# Shaping a minibinder against a DUF995 protein

A tryptophan sits on a strand of the target, a DUF995 domain-containing protein from a Rhodocyclaceae bacterium. Around it, strands, charged loops and a short helix form the site facing a 91-residue minibinder. Nothing here is measured: structures and binding outcomes alike are predictions.

Target sequence: MNSLRAVAAVSATLLVLMGCAQTGRGPSAADGTPMSAPELLQLLTSGQDFERQGADGATSTWHFVRDGTVSASGVGVAAEGRWRIAGDRYCLRWVENAEAERCFRAYRQGDSVFALEGLDGEAAGTLTTRH

Starting binder: QHEHEHEHEHRRNLERILRNAPPEFRRIFEEMAENGVSAEDQLLFYRYIKNDEERRRLFRRQLPDYLEDLRRRRRSRSRSRSRSRSRLLNQ

Here is the predicted structure of the unmutated complex.
């Protein structure tokens, strides 16, 4: 448990960078503007593809369809699922793991960048619009 | 100048819009108001659907679940085993 201070130290390493550079440059979900349900609908159904970036920097391309389906693709991987709006969050159910619905709050951090936060408040990566 | 005045302005604008809206829109927005959706969010929903039939269909499909989740709010899923290796998220 306290050895997760090493994990928290990794987060604190990011926080240390945040303490010098990231507090001034790298926003967190708490620094972004929370998006409401209609804003999420407008964003997700805009016809744009999104670059999804995880915490380790891995990326994939996501596409939300107006019929409630979502697809994601990356190097050597692909998945399909369904999406919906719930409260001020969007939720996903992937076909491969349909029993595990995952929901995210989104925070606008720029015109094209949206930070994601899971239900427990943990950082869950970003969505970035592609032009 | 008060930030709270923006919410009152949104409510007044919404009332004007709904008074002149087709009955279909009024009923939907009355239902949202009954379930606590803010005037600001209602205006954003209206702008999203007013001139786009496909958006209206999507919205109608999702509205019942959206409203029910607003009432429940606490409904969430634990990450027990994590997602199935997150092939997408790890690539």
């Amino acid at each position: 448990m306290n050895s997760l201070r090493a994990v928290a130290a990794v987060s604190a390493t990011l926080l240390v960078l945040m303490g010098c550079a990231q507090t001034g440059r790298g926003p967190s979900a708490a620094d972004g503007t929370p998006m409401s349900a209609p804003e999420l609908l407008q964003l997700l159904t805009s016809g744009q593809d999104f670059e999804r970036q995880g915490a380790d920097g891995a990326t994939s391309t996501w596409h939300f369809v107006r019929d409630g389906t979502v697809s994601a693709s990356g190097v050597g991987v692909a998945a399909e699922g369904r999406w919906r709006i719930a409260g001020d969050r969007y939720c996903l159910r992937w076909v491969e793991n349909a029993e595990a619905e995952r929901c995210f709050r989104a925070y606008r951090q720029g015109d094209s960048v949206f930070a994601l936060e899971g239900l427990d408040g943990e950082a869950a990566g970003t969505l970035t619009t592609r032009h | 100048q008060h930030e709270h005045e923006h919410e009152h302005e949104h409510r007044r604008n919404l009332e004007r819009i709904l008074r002149n809206a087709p009955p279909e829109f009024r009923r939907i927005f009355e239902e949202m108001a009954e379930n606590g959706v803010s005037a600001e969010d209602q205006l954003l929903f209206y702008r999203y659907i007013k001139n786009d039939e496909e958006r209206r269909r999507l919205f109608r499909r999702q509205l019942p679940d959206y409203l029910e989740d607003l009432r429940r709010r606490r409904r969430s899923r634990s990450r027990s085993r994590s997602r199935s290796r997150s092939r997408l998220l790890n690539q």

Every edit is made in the binder, and each mutant is compared with the baseline, the best design so far.

## p.Phe45Leu/p.Tyr66Phe

What happens when two aromatic side chains are trimmed? Computed binding goes down sharply. In the baseline's third helix, Phe45 rests on target Ala37, Pro38 and Leu41; in its fourth, Tyr66 covers target Ala37, Ile85 and Gly87. The mutant has no reliable pose, and the pair alone cannot tell us which edit is responsible.

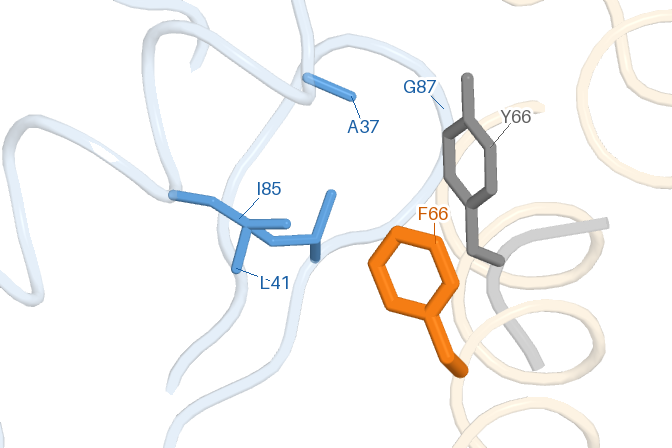
Binder p.Tyr66Phe laid onto the baseline pose, with the old side chain gray, the new one orange, and target Ala37, Leu41, Ile85 and Gly87 blue. The close-ups each come from a single predicted structure, whose polar contacts are dashed; the text goes by what most predictions agree on, which may be fewer bonds.

## p.Phe45Leu

How does the leucine fare alone? Again the modelled interaction gets much weaker, and the pose is uncertain. Leucine is hydrophobic but smaller than phenylalanine, suggesting that the target's helix needs the ring's broad face.

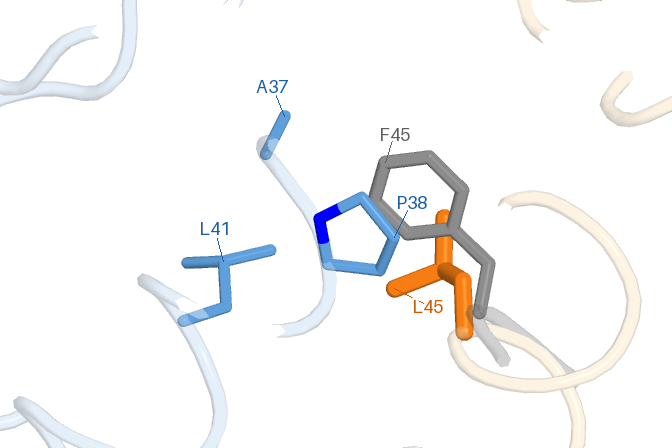
Binder p.Phe45Leu laid onto the baseline pose, near target Ala37, Pro38 and Leu41.

## p.Phe45Met

Can flexible methionine stand in? It is predicted to impair binding, though less severely than leucine. No dependable pose emerges, but both replacements suggest that hydrophobicity without the ring's shape is insufficient.

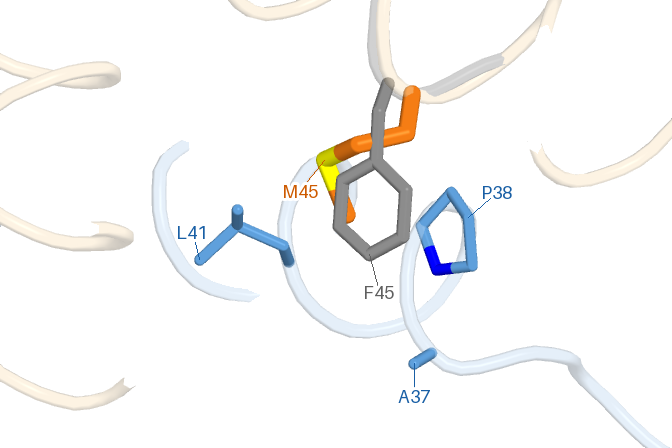
Binder p.Phe45Met with target Ala37, Pro38 and Leu41.

## p.Leu58His

Does histidine suit this spot on the fourth helix? The modelled interface deteriorates badly. Binder Leu58 lies against target Arg66 and Trp83, where a polar ring probably fits less well than a branched hydrocarbon. The mutant cannot be placed with confidence.

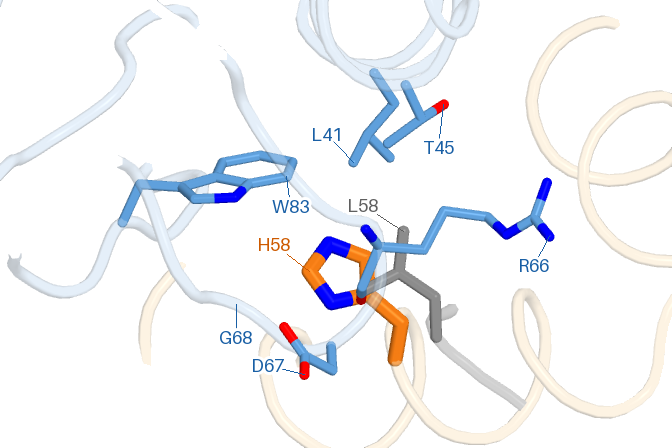
Binder p.Leu58His with nearby target residues, including Arg66 and Trp83.

## p.Tyr48Phe/p.Gln62Arg/p.Tyr66Met

What do these three do together? They are expected to reduce affinity. In the baseline, Tyr48 leans on target Leu41 and Gln42 and hydrogen-bonds to target Thr45, a bond phenylalanine cannot make. Binder Gln62 touches target Arg84 and hydrogen-bonds to the backbone of target Ile85, so arginine would bring like charges together. Position 66 also loses its ring. With no trustworthy pose, any of these could contribute.

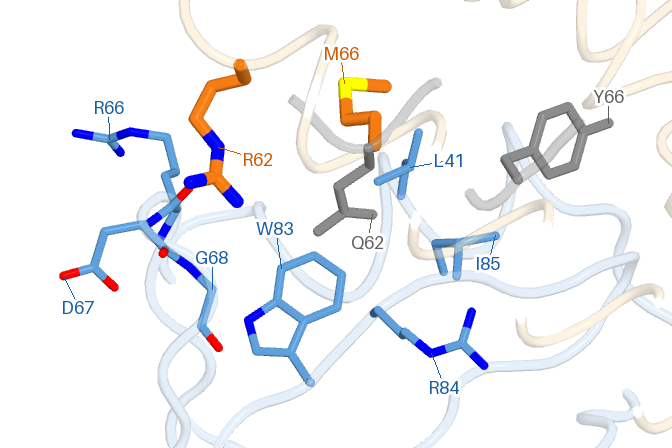
Binder p.Tyr66Met and p.Gln62Arg laid onto the baseline pose, near target Trp83, Arg84 and Ile85.

## p.Tyr66Arg/p.Arg77Tyr

Can tyrosine and arginine trade places? Computed binding falls steeply, leaving no credible pose. Binder Arg77 has no lasting target contact, whereas binder Tyr66 covers a largely nonpolar patch. Putting charge on that patch is the likelier problem, although neither edit is tested alone.

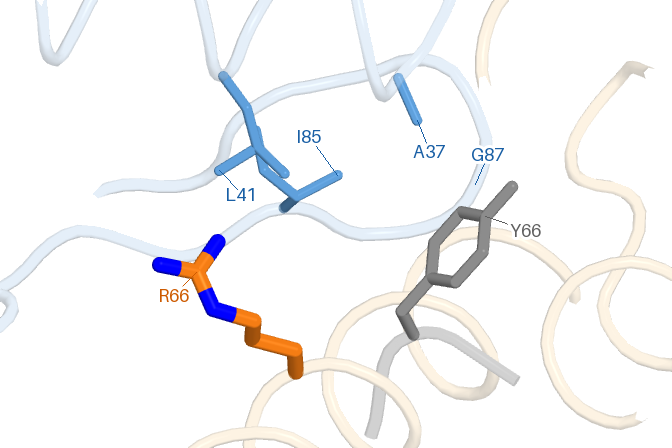
Binder p.Tyr66Arg laid onto the baseline pose, near target Ala37, Ile85 and Gly87.

## p.Arg61Leu/p.Asp69Val

What if two charges on the fourth helix become hydrophobic? This is predicted to impair binding greatly. Binder Arg61 hydrogen-bonds to the backbone of target Arg66, while binder Asp69 forms a salt bridge with target Arg84 and touches target Ala86. Neither new side chain can make those polar bonds, which may explain the loss, though the mutant's pose is unresolved.

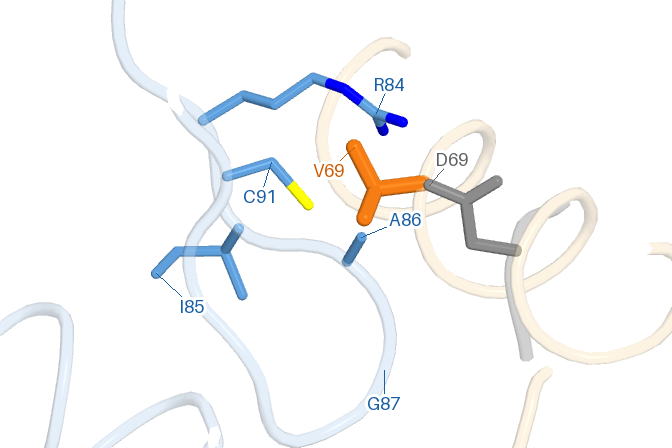
Binder p.Asp69Val laid onto the baseline pose, near target Arg84, Ile85 and Ala86.

## p.Gln62Glu

Is an acid as good as an amide? The modelled interaction gets far weaker. Glutamate might seem a natural partner for target Arg84, but it cannot donate a hydrogen bond to a backbone carbonyl. Binder Gln62 may do just that at target Ile85; the mutant's pose is too uncertain to confirm this explanation.

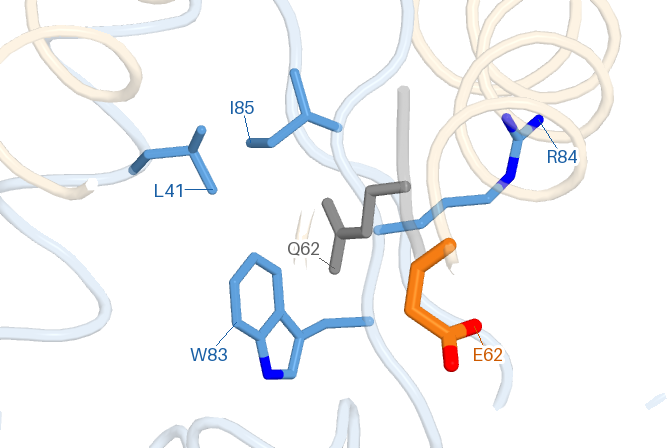
Binder p.Gln62Glu laid onto the baseline pose, near target Trp83, Arg84 and Ile85.

## p.Arg73Gln

What comes of removing this positive charge? The modelled interface improves, making this mutant the baseline. Binder Arg73 sits close to target Arg89, and glutamine, which only grazes target Gly87 and Arg89, probably relieves that repulsion.

The pose also shifts. Binder Tyr48 reaches target Pro38, and binder Arg55 meets target Leu41 and hydrogen-bonds to target Thr45. Binder Asp41 loses its hydrogen bond to target Ser36 but moves away from the like charge of target Asp88, while binder Leu44 leaves target Glu39.

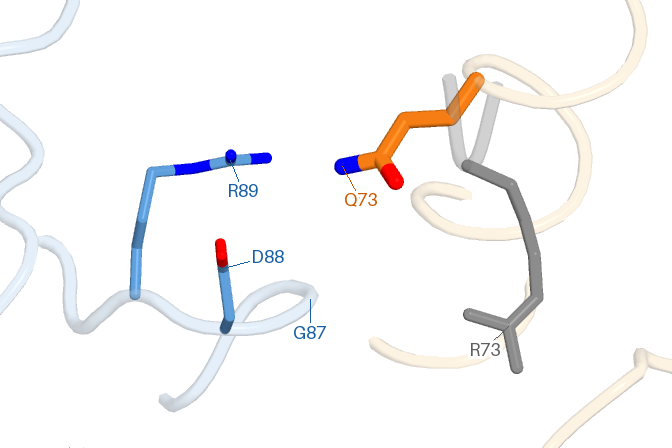
Binder p.Arg73Gln with target Gly87, Asp88 and Arg89.

## p.Asp41Ala

Is alanine enough here on the third helix? Computed binding goes down. Both side chains touch target Pro38, but the pose moves: binder Arg55 loses target Leu41 and Thr45, and binder Tyr48 returns to them from target Pro38. The aspartate may help hold the baseline's orientation.

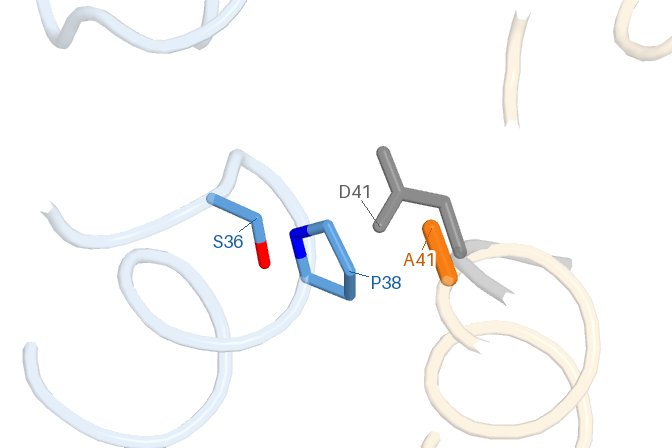
Binder p.Asp41Ala with target Ser36 and Pro38.

## p.Glu31Gln

Does neutralizing an acid on the second helix matter? It is expected to enhance affinity, and the edit is kept. Neither side chain makes steady contact with the target, so the contacts do not explain the gain.

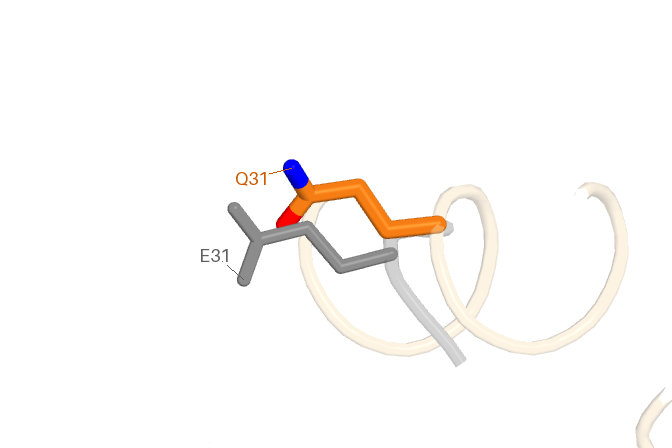
Binder p.Glu31Gln, with the old binder laid onto the new pose and no target residue close enough to draw.

## p.Glu40Arg/p.Tyr48Leu

How about reversing a charge and removing a ring? The modelled interaction gets stronger, and both edits join the baseline. Binder Arg40 forms a salt bridge with target Glu39, where the old glutamate had no stable partner. Binder Leu48 keeps the tyrosine's contacts with target Pro38 and Gln42 and adds target Leu41. Complementary charge, closer packing or both could account for the gain.

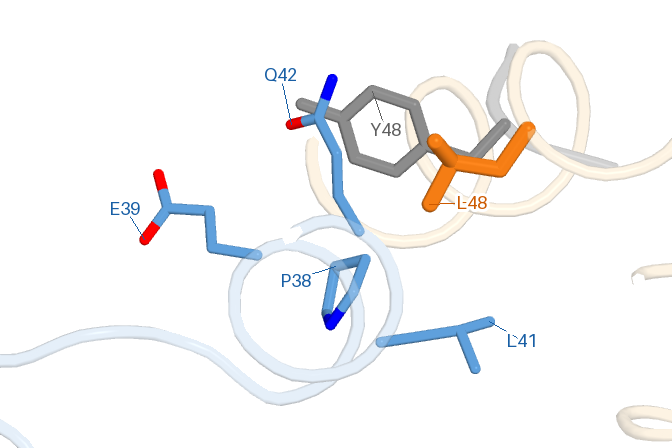
Binder p.Tyr48Leu with target Pro38, Glu39, Leu41 and Gln42.

## p.Gln42Met

Does a greasier side chain help on the third helix? Computed binding stays about the same, so the baseline stands. The pose shifts, but binder position 42 has no persistent target contact in either form.

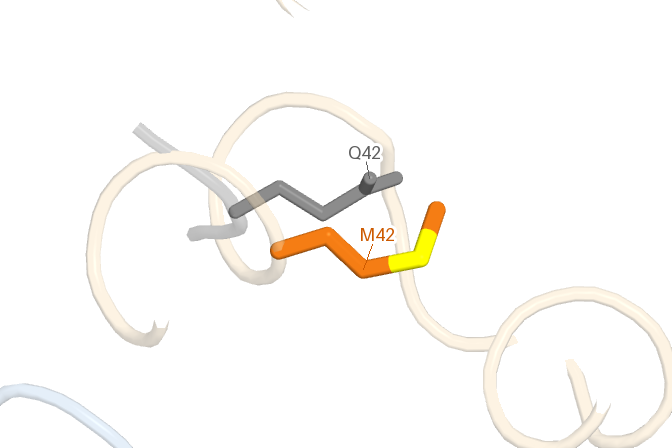
Binder p.Gln42Met, with no target residue close enough to draw.

## p.Leu70Val/p.Arg83Gly/p.Leu89Ala

What follows from shrinking side chains along the fourth helix? The set is predicted to improve binding and is carried forward. Binder Val70 only brushes target Gly87, as leucine did, and binder positions 83 and 89 make no steady contact before or after. The gains appear elsewhere: binder Phe45 and Phe59 settle against target Ile85, and binder Gln73 hydrogen-bonds to target Asp88. No single edit can take the credit.

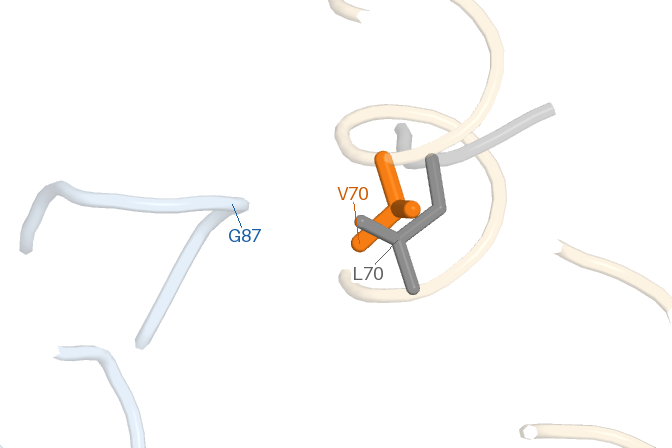
Binder p.Leu70Val with target Gly87.

## p.Asp65Glu

Does a longer acid make a difference? The modelled interaction is essentially unchanged, and the edit is not kept. Binder Asp65 scarcely reaches target Arg84, while glutamate lies against it and forms a salt bridge. Binder Asp69 already pairs with that arginine, so another partner may add little.

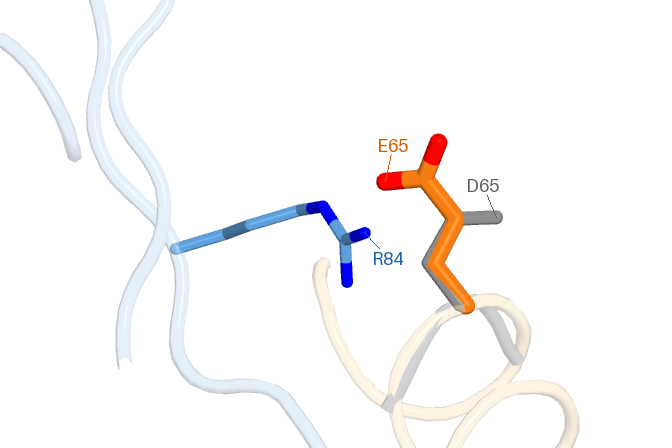
Binder p.Asp65Glu near target Arg84, with the old binder laid onto the new pose.

## p.Ala39Gly/p.Tyr46Phe/p.Phe59Leu

And if each of these side chains gets smaller? Computed binding holds roughly level, leaving the baseline in place. Binder positions 39 and 46 have no regular target contact either way. Binder Phe59 rests on target Leu41 and Ile85, whereas leucine only skims the latter. Polar contacts may compensate: binder Arg40 regains a salt bridge to target Glu39 that had lapsed, and binder Gln73 hydrogen-bonds to the backbone of target Asp88.

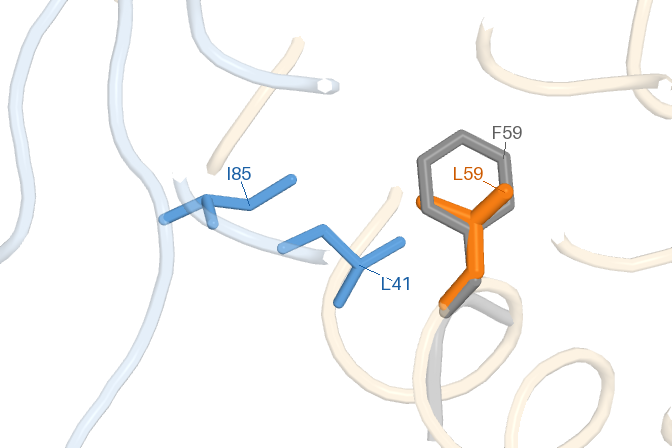
Binder p.Phe59Leu with target Leu41 and Ile85.

## What this target wants

The best design carries p.Glu31Gln/p.Glu40Arg/p.Tyr48Leu/p.Leu70Val/p.Arg73Gln/p.Arg83Gly/p.Leu89Ala. It is predicted to bind far better than the start, with a confidently modelled interface.

Final binder: QHEHEHEHEHRRNLERILRNAPPEFRRIFEQMAENGVSARDQLLFYRLIKNDEERRRLFRRQLPDYLEDVRRQRRSRSRSRSGSRSRLANQ

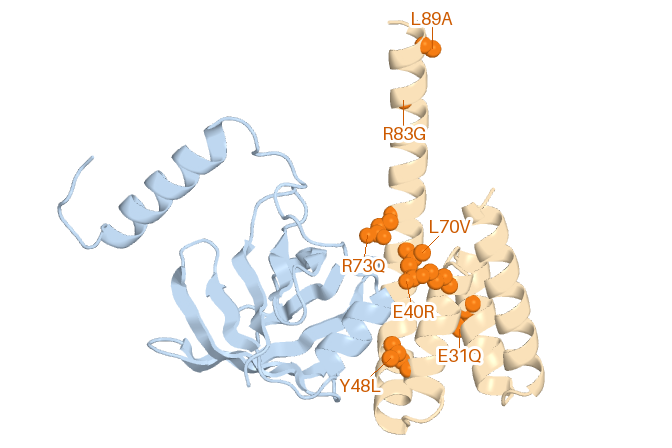
The final complex, with the target pale blue, the binder pale orange and side chains that differ from the start as orange spheres.

The predictions favor a hydrophobic center covering target Ala37, Pro38, Leu41 and Ile85. Binder Phe45 appears to need its ring, with Leu44, Leu48, Phe59 and Tyr66 packing around it. Binder Leu58 supplies a nonpolar partner for target Trp83, and binder Asp41 fares better than alanine beside target Pro38.

Around that center, the models favor matched polar groups. Binder Gln62 hydrogen-bonds to the backbone of target Trp83 and Ile85, binder Arg61 to the backbone of target Asp67, and binder Arg55 to target Thr45. Binder Asp52 and Glu54 pair with target Arg66, and binder Asp69 with target Arg84. Neutral binder Gln73 suits the loop at target Asp88.

The predictions argue against leucine or methionine at binder position 45, histidine at 58, glutamate at 62, and a positive charge at 73 facing target Arg89. On the weaker evidence of combined edits, they also discourage replacing binder Tyr66 or making binder positions 61 and 69 hydrophobic.